The surface of the bacterial antirestriction protein ArdR that this nanobody covered ran from an exposed beta strand, across a loop and a short helix, to a second loop bearing a tyrosine. The nanobody's long CDR3 lay along the strand and reached the helix, while CDR1 and CDR2 met the tyrosine loop. All structures and outcomes here came from computation, and none was measured in an experiment.

Target: MQFKKKIADEFRQNERPDLKGGVVVIFENEVSGWMNELRDPQHWEPGCVAIDENNKMWLAVGGNPYDGAMEWRKIPEARIARK

Starting nanobody: QVQLQESGGGLVQAGGSLRLSCAASGSIDDRYVMGWYRQAPGKEREFVAGIRWSGSTKYADSVKGRFTISRDNAKNTVYLQMNSLKPEDTAVYYCAVGRGFPLFDDGGTIAFNIYWGQGTQVTVSS

Modelled complex:
Amino acid sequence: MQFKKKIADEFRQNERPDLKGGVVVIFENEVSGWMNELRDPQHWEPGCVAIDENNKMWLAVGGNPYDGAMEWRKIPEARIARK
Amino acid sequence: QVQLQESGGGLVQAGGSLRLSCAASGSIDDRYVMGWYRQAPGKEREFVAGIRWSGSTKYADSVKGRFTISRDNAKNTVYLQMNSLKPEDTAVYYCAVGRGFPLFDDGGTIAFNIYWGQGTQVTVSS
């Protein structure tokens, strides 16, 4: 999770500083996309992490890699730190 | 890297049919979505259809019921069967491969790491 935060920050600063707000979507330590607001879990495979400008995170869960995820589940900050 | 080769475009009368093909090679696995986009002169590139390895599909509203996307997983090839063609379907059609839906910007979602073909012209005369 801490590598994903660094990846999102570098994306916002270096790759697309024109994209304000929203969430950066990351899969397996690569940026997969950006959304202007958190929505549409079915567009992303399970295991994607969405990260907003305040470093709040959601995990795409449920479904399968072939049909997309069922929902975005909030990742508590304390839960991230344990790993 | 991923290389994409489209074929099957051409000139057809309104009401006719065409079948596009796109063969993908390189570093592709079963988690990639394959699909088609199109761009008419002076317009933005728009999503047409996409298909996951599982066979799950998505279509733009403008082509539902007329176009059918399919894939041959053994050949990493995607097909677009275009029936009941209209002059407004005239565009360059691009094969695309990426992770997730949509494969391209839909006005509030931007997907990255998309591989594009060079495009094939489809012209529908009235």

Residues are numbered sequentially along each chain, without an antibody numbering scheme. Each design was made from the best one so far, the baseline, and compared with it.

## Design 1: Pro102

Mutating proline 102 to alanine in CDR3 left predicted binding about the same. Both residues rested against the target's His43, and alanine added a backbone hydrogen bond to it. Alanine has the backbone NH that proline lacks, but the new bond brought no net gain, and the starting nanobody remained the baseline.

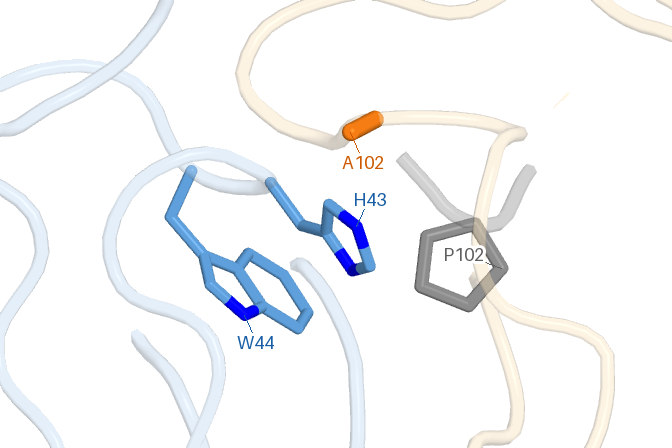
Proline 102 to alanine near ArdR's His43 and Trp44, with the old binder laid onto the new pose, the old side chain gray, the new one orange and target residues blue. Only one of the repeated predictions is pictured each time, with dashes for its possible hydrogen bonds; some don't hold up in repeat predictions, and the text doesn't count them.

## Design 2: Thr109, Ile110 and Ala111

Changing threonine 109 to serine, isoleucine 110 to valine and alanine 111 to arginine ranked lower. Thr109 had touched the target's Met35 and hydrogen-bonded to Arg39, while Ile110 had lain against Leu19 and Trp34. Trimming both, or placing a long arginine beside the target strand, may have hurt, but the complex could not be modelled reliably enough to tell.

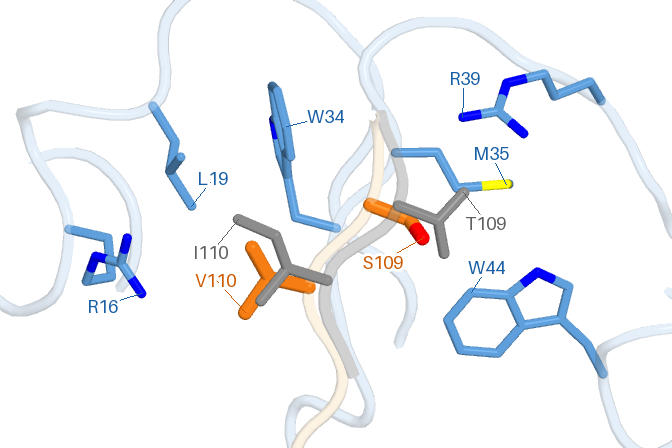
Isoleucine 110 to valine and threonine 109 to serine, with ArdR's Leu19, Trp34, Met35 and Arg39.

## Design 3: Asp30, Phe101 and Pro102

Together, aspartate 30 to glutamate, phenylalanine 101 to tryptophan and proline 102 to alanine were expected to enhance affinity. Phe101 had only grazed the target's His43, whereas Trp101 packed against it and made a backbone hydrogen bond. Glu30 still touched the target's Tyr66 but lost aspartate's hydrogen bond, and Ala102 hardly met His43.

Elsewhere, the binder's Gly107 backbone gained a bond to the target's Arg39, as did Arg52 to the backbone of Asp67. The larger ring may have seated CDR3 better, though it was never tested alone. All three mutations entered the baseline.

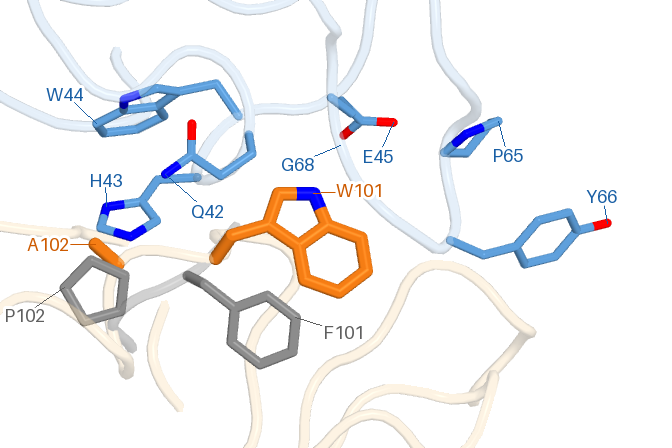
Phenylalanine 101 to tryptophan and proline 102 to alanine, with ArdR's Gln42, His43, Trp44 and Tyr66.

## Design 4: Arg31, Ala102 and Phe112

A design combining arginine 31 to tyrosine, alanine 102 to histidine and phenylalanine 112 to histidine was predicted to bind more weakly. Arg31 had leaned on the target's Pro65, and Phe112 had covered Phe11 and the strand from Val31 to Gly33. A polar histidine may suit that largely nonpolar patch poorly, but no trustworthy binding geometry emerged to check this.

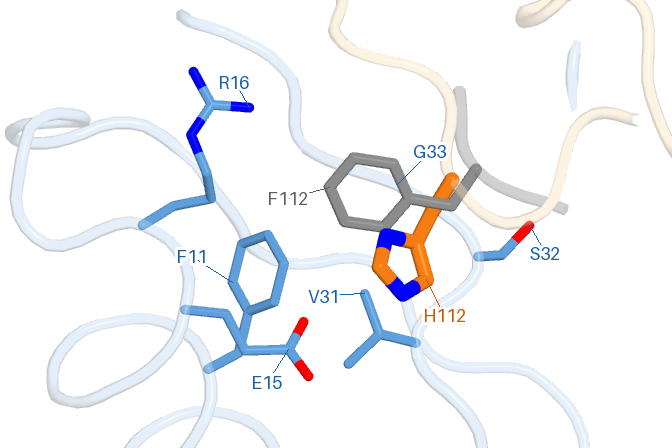
Phenylalanine 112 to histidine, with ArdR's Phe11, Val31, Ser32 and Gly33.

## Design 5: Gly108

On its own, glycine 108 to alanine was expected to reduce affinity. Alanine kept the backbone hydrogen bonds to the target's Asn36 and Arg39, but neighbouring Gly107 lost its bond to Arg39, and the binder's Arg52 let go of Asp67. Glycine permits backbone angles that other residues resist, so even a methyl group may have strained this loop.

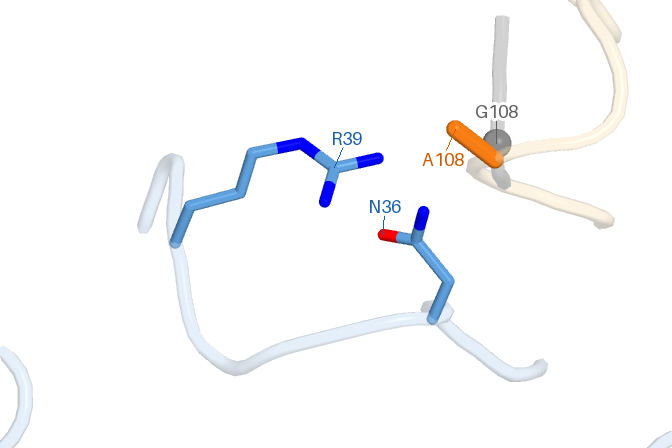
Glycine 108 to alanine beside ArdR's Asn36 and Arg39.

## Design 6: Gly108 and Ile110

Pairing glycine 108 to tyrosine with isoleucine 110 to methionine ranked below the baseline. Tyrosine added packing on the target's Asn36, and methionine preserved isoleucine's contacts. Yet the bonds from Gly107 to the target's Arg39 and from Arg52 to Asp67 vanished again, consistent with a cost for replacing glycine.

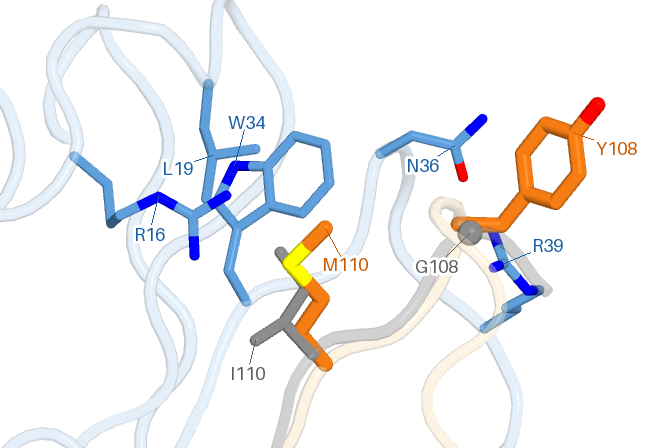
Glycine 108 to tyrosine and isoleucine 110 to methionine, with ArdR's Leu19, Trp34, Asn36 and Arg39.

## Design 7: Val33, Gly100 and Asp105

With valine 33 to proline, glycine 100 to histidine and aspartate 105 to serine, the nanobody was predicted to bind more tightly. Gly100 had scarcely reached the target, but His100 hydrogen-bonded to its Ser32 and packed against Ser32, Trp44 and Glu45. A ring with polar nitrogens suits such a mixed aromatic and polar site.

Ser105 gave up aspartate's salt bridge to the target's Arg39, and the binder's position 33 made no lasting contact either way. Histidine was the likeliest contributor, though not isolated, and all three mutations were kept.

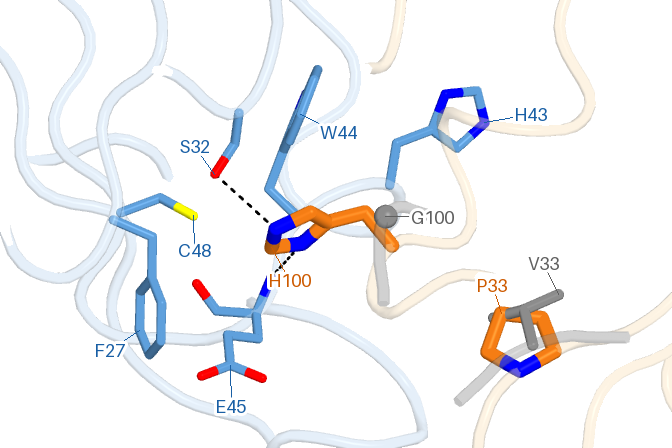
Glycine 100 to histidine and valine 33 to proline, with ArdR's Phe27, Ser32, Trp44 and Glu45.

## Design 8: Thr109 and Ile110

Threonine 109 to isoleucine plus isoleucine 110 to valine lowered the ranking. Ile109 touched the target's Met35 and Arg39 but had no hydroxyl to hydrogen-bond with the arginine. The shorter Val110 kept its backbone bond to the target's Trp34 but stopped packing on it. Either loss could have been responsible.

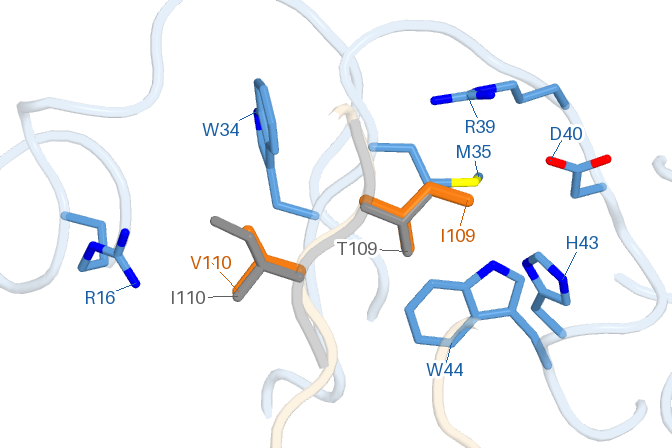
Threonine 109 to isoleucine and isoleucine 110 to valine, with ArdR's Trp34, Met35 and Arg39.

## Design 9: Asp29

The single CDR1 mutation aspartate 29 to serine was expected to enhance affinity. Aspartate had touched and hydrogen-bonded to the target's Tyr66, and serine did neither. However, the binder's Ser54 gained a hydrogen bond to Asp67, and His100 reached Phe27. Removing a negative charge may have helped against a surface carrying Glu45 and Asp67. Ser29 joined the baseline.

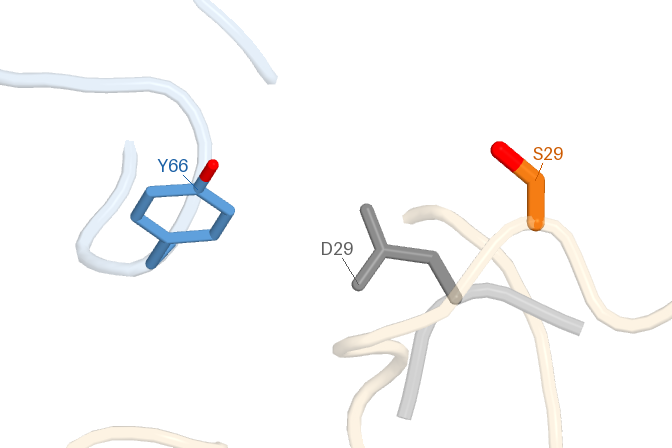
Aspartate 29 to serine near ArdR's Tyr66.

## Design 10: Glu30 and Asp106

Glutamate 30 to serine, made with aspartate 106 to glutamate, ranked higher. Neither position held a stable contact before or after, although the binder's Arg99 gained packing on the target's Glu45. The contacts offered little explanation, but CDR1 had again shed a negative charge. Both mutations were carried forward.

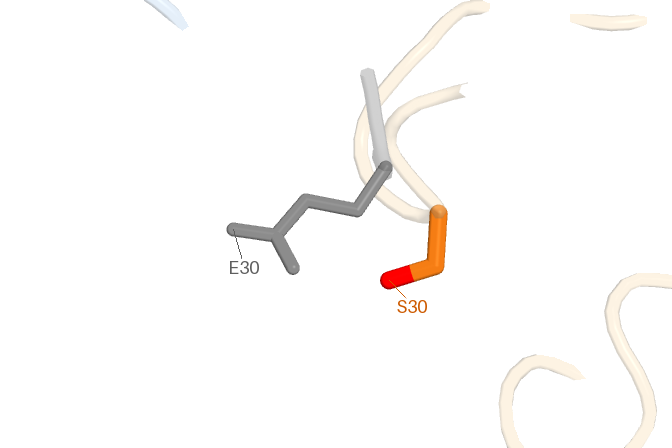
Glutamate 30 to serine, with no ArdR residue near enough to be drawn.

## Design 11: Arg99, His100 and Phe112

Arginine 99 to asparagine, histidine 100 to tyrosine and phenylalanine 112 to threonine gave a design predicted to bind far more weakly. Asn99 lost arginine's salt bridge to the target's Glu45 and its packing on Phe27. Tyr100 touched only Ser32, without histidine's hydrogen bonds. Thr112 still met the target's Phe11 and bonded to the strand, but no longer packed along it. The blame could not be divided.

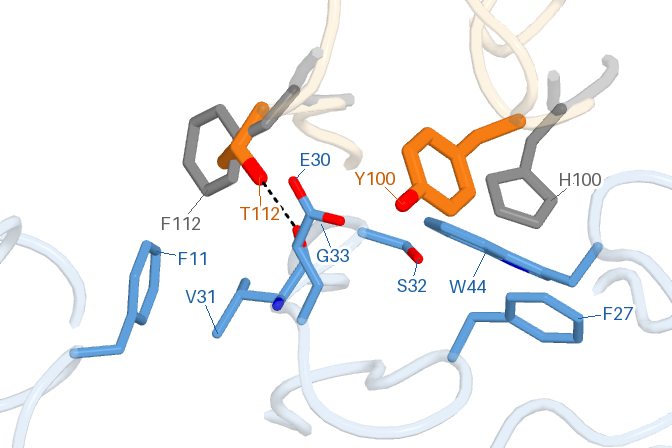
Histidine 100 to tyrosine and phenylalanine 112 to threonine, with ArdR's Phe11, Phe27, Ser32 and Trp44.

## Design 12: Ser54

In CDR2, serine 54 to alanine was expected to reduce affinity. Deleting the hydroxyl removed a hydrogen bond to the target's Asp67, a carboxylate well suited to accept one. New contacts between the binder's Lys58 and the target's His43 evidently did not compensate.

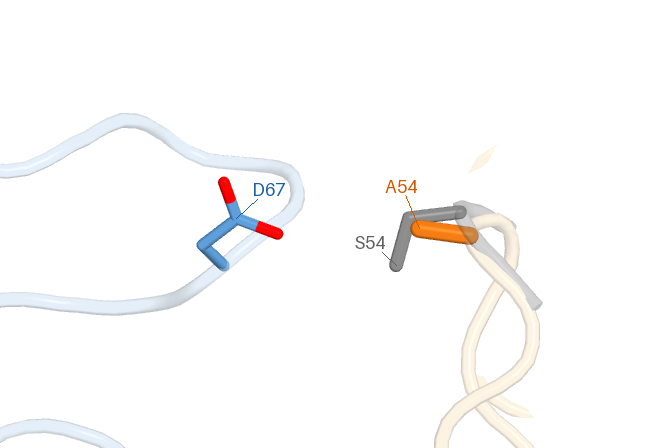
Serine 54 to alanine beside ArdR's Asp67.

## Design 13: Arg31, Gly108 and Phe112

The combination of arginine 31 to glutamate, glycine 108 to proline and phenylalanine 112 to tyrosine ranked much lower. Glu31 lost arginine's salt bridge to the target's Glu45 and its hold on Pro65, and the binder's Trp53 came off Tyr66. Pro108 and Tyr112 retained their predecessors' contacts. Reversing a charge near an acidic residue was thus the most visible suspect, though replacing glycine may also have cost something.

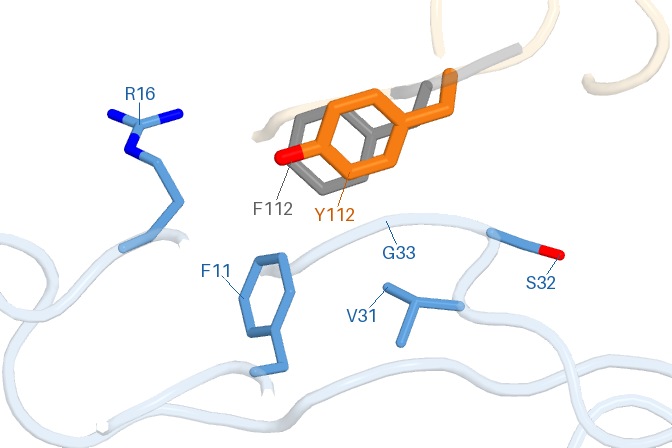
Phenylalanine 112 to tyrosine, with ArdR's Phe11, Arg16, Val31 and Ser32.

## Design 14: Arg99, Ala111 and Phe112

Predicted affinity fell sharply with arginine 99 to serine, alanine 111 to aspartate and phenylalanine 112 to tyrosine. The modelled complex was too uncertain to read. Serine could not have reproduced arginine's salt bridge to the target's Glu45, and aspartate put a charge where alanine had just brushed the target strand.

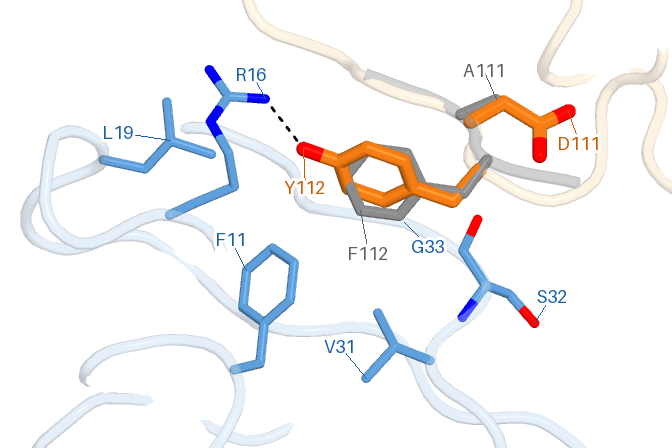
Alanine 111 to aspartate and phenylalanine 112 to tyrosine, with ArdR's Phe11, Leu19, Ser32 and Gly33.

## Design 15: Trp53, Ile110 and Phe112

Changing tryptophan 53 to valine, isoleucine 110 to leucine and phenylalanine 112 to leucine was predicted to weaken binding greatly. Val53 and Leu112 touched the same target residues as before, while Leu110 lost Leu19, and Arg99 stopped packing on Glu45. These modest differences hardly explained so large a drop, but smaller side chains probably buried less surface than the aromatic rings had.

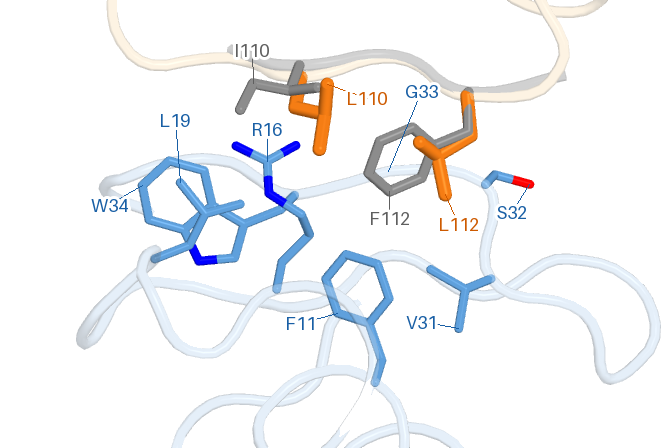
Isoleucine 110 to leucine and phenylalanine 112 to leucine, with ArdR's Phe11, Leu19 and Trp34.

## Design 16: Ala102

Alanine 102 to glycine alone ranked far lower. The backbone bond to the target's His43 survived, but packing on His43 and Trp44 disappeared. Farther off, the binder's Arg31 lost its salt bridge to Glu45, Arg52 its bond to Gln42, and Trp53 its contact with Tyr66. Since proline and alanine had performed alike earlier, this position seemed to need a compact side chain that fills space and restrains the loop.

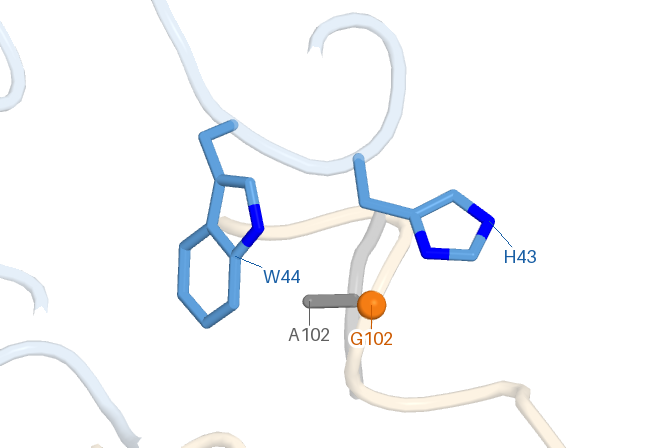
Alanine 102 to glycine beside ArdR's His43 and Trp44.

## Design 17: Arg31 and His100

Arginine 31 to tryptophan with histidine 100 to leucine was expected to reduce affinity substantially. Trp31 touched only the target's Tyr66, and Leu100 only Trp44. Neither replaced the old polar bonds to Glu45, and Trp101 lost its backbone bond to the target's His43. Hydrophobic bulk appeared a poor substitute around this acidic residue.

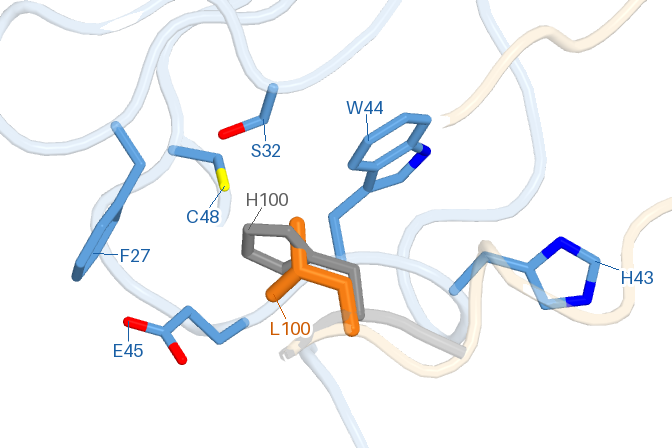
Histidine 100 to leucine, with ArdR's Phe27, Ser32, Trp44 and Glu45.

## What ArdR wants from a binder

Design 10 was the best overall, ranking far above the start with a confidently predicted interface. It carried Ser29, Ser30, Pro33, His100, Trp101, Ala102, Ser105 and Glu106.

Final nanobody: QVQLQESGGGLVQAGGSLRLSCAASGSISSRYPMGWYRQAPGKEREFVAGIRWSGSTKYADSVKGRFTISRDNAKNTVYLQMNSLKPEDTAVYYCAVGRHWALFSEGGTIAFNIYWGQGTQVTVSS

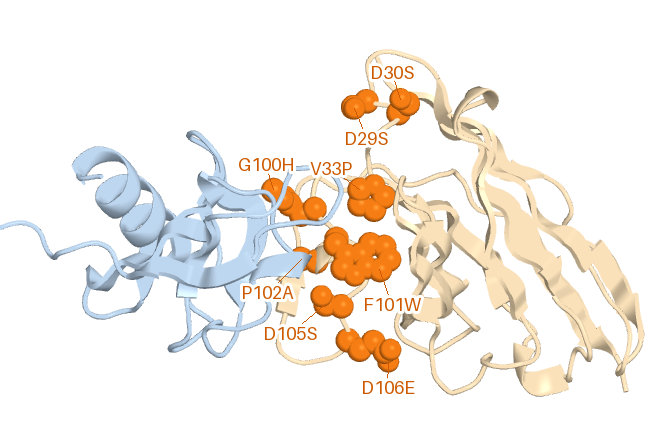
The final complex, with ArdR pale blue, the nanobody pale orange and side chains that differ from the start as orange spheres.

The predictions favor a CDR3 that pairs its backbone with the target strand, with Ile110 against the target's Leu19 and Trp34, Phe112 against Phe11, and the Thr109 hydroxyl toward Arg39. Around the target's Glu45, they favor positive charge from Arg31 and Arg99 and a hydrogen-bonding ring from His100. The target's His43 was best served by Trp101 and a compact Ala102, and its Tyr66 and Asp67 by Arg52, Trp53 and the Ser54 hydroxyl.

Single mutations gave the clearest guidance: keep the binder's Gly108 and Ser54, avoid glycine at 102, and prefer serine to aspartate at 29. With less certainty, because these mutations came in groups, the predictions argue against acidic residues at the binder's 30 and 31, charge at 111, and replacing Arg99, His100, Ile110 or Phe112.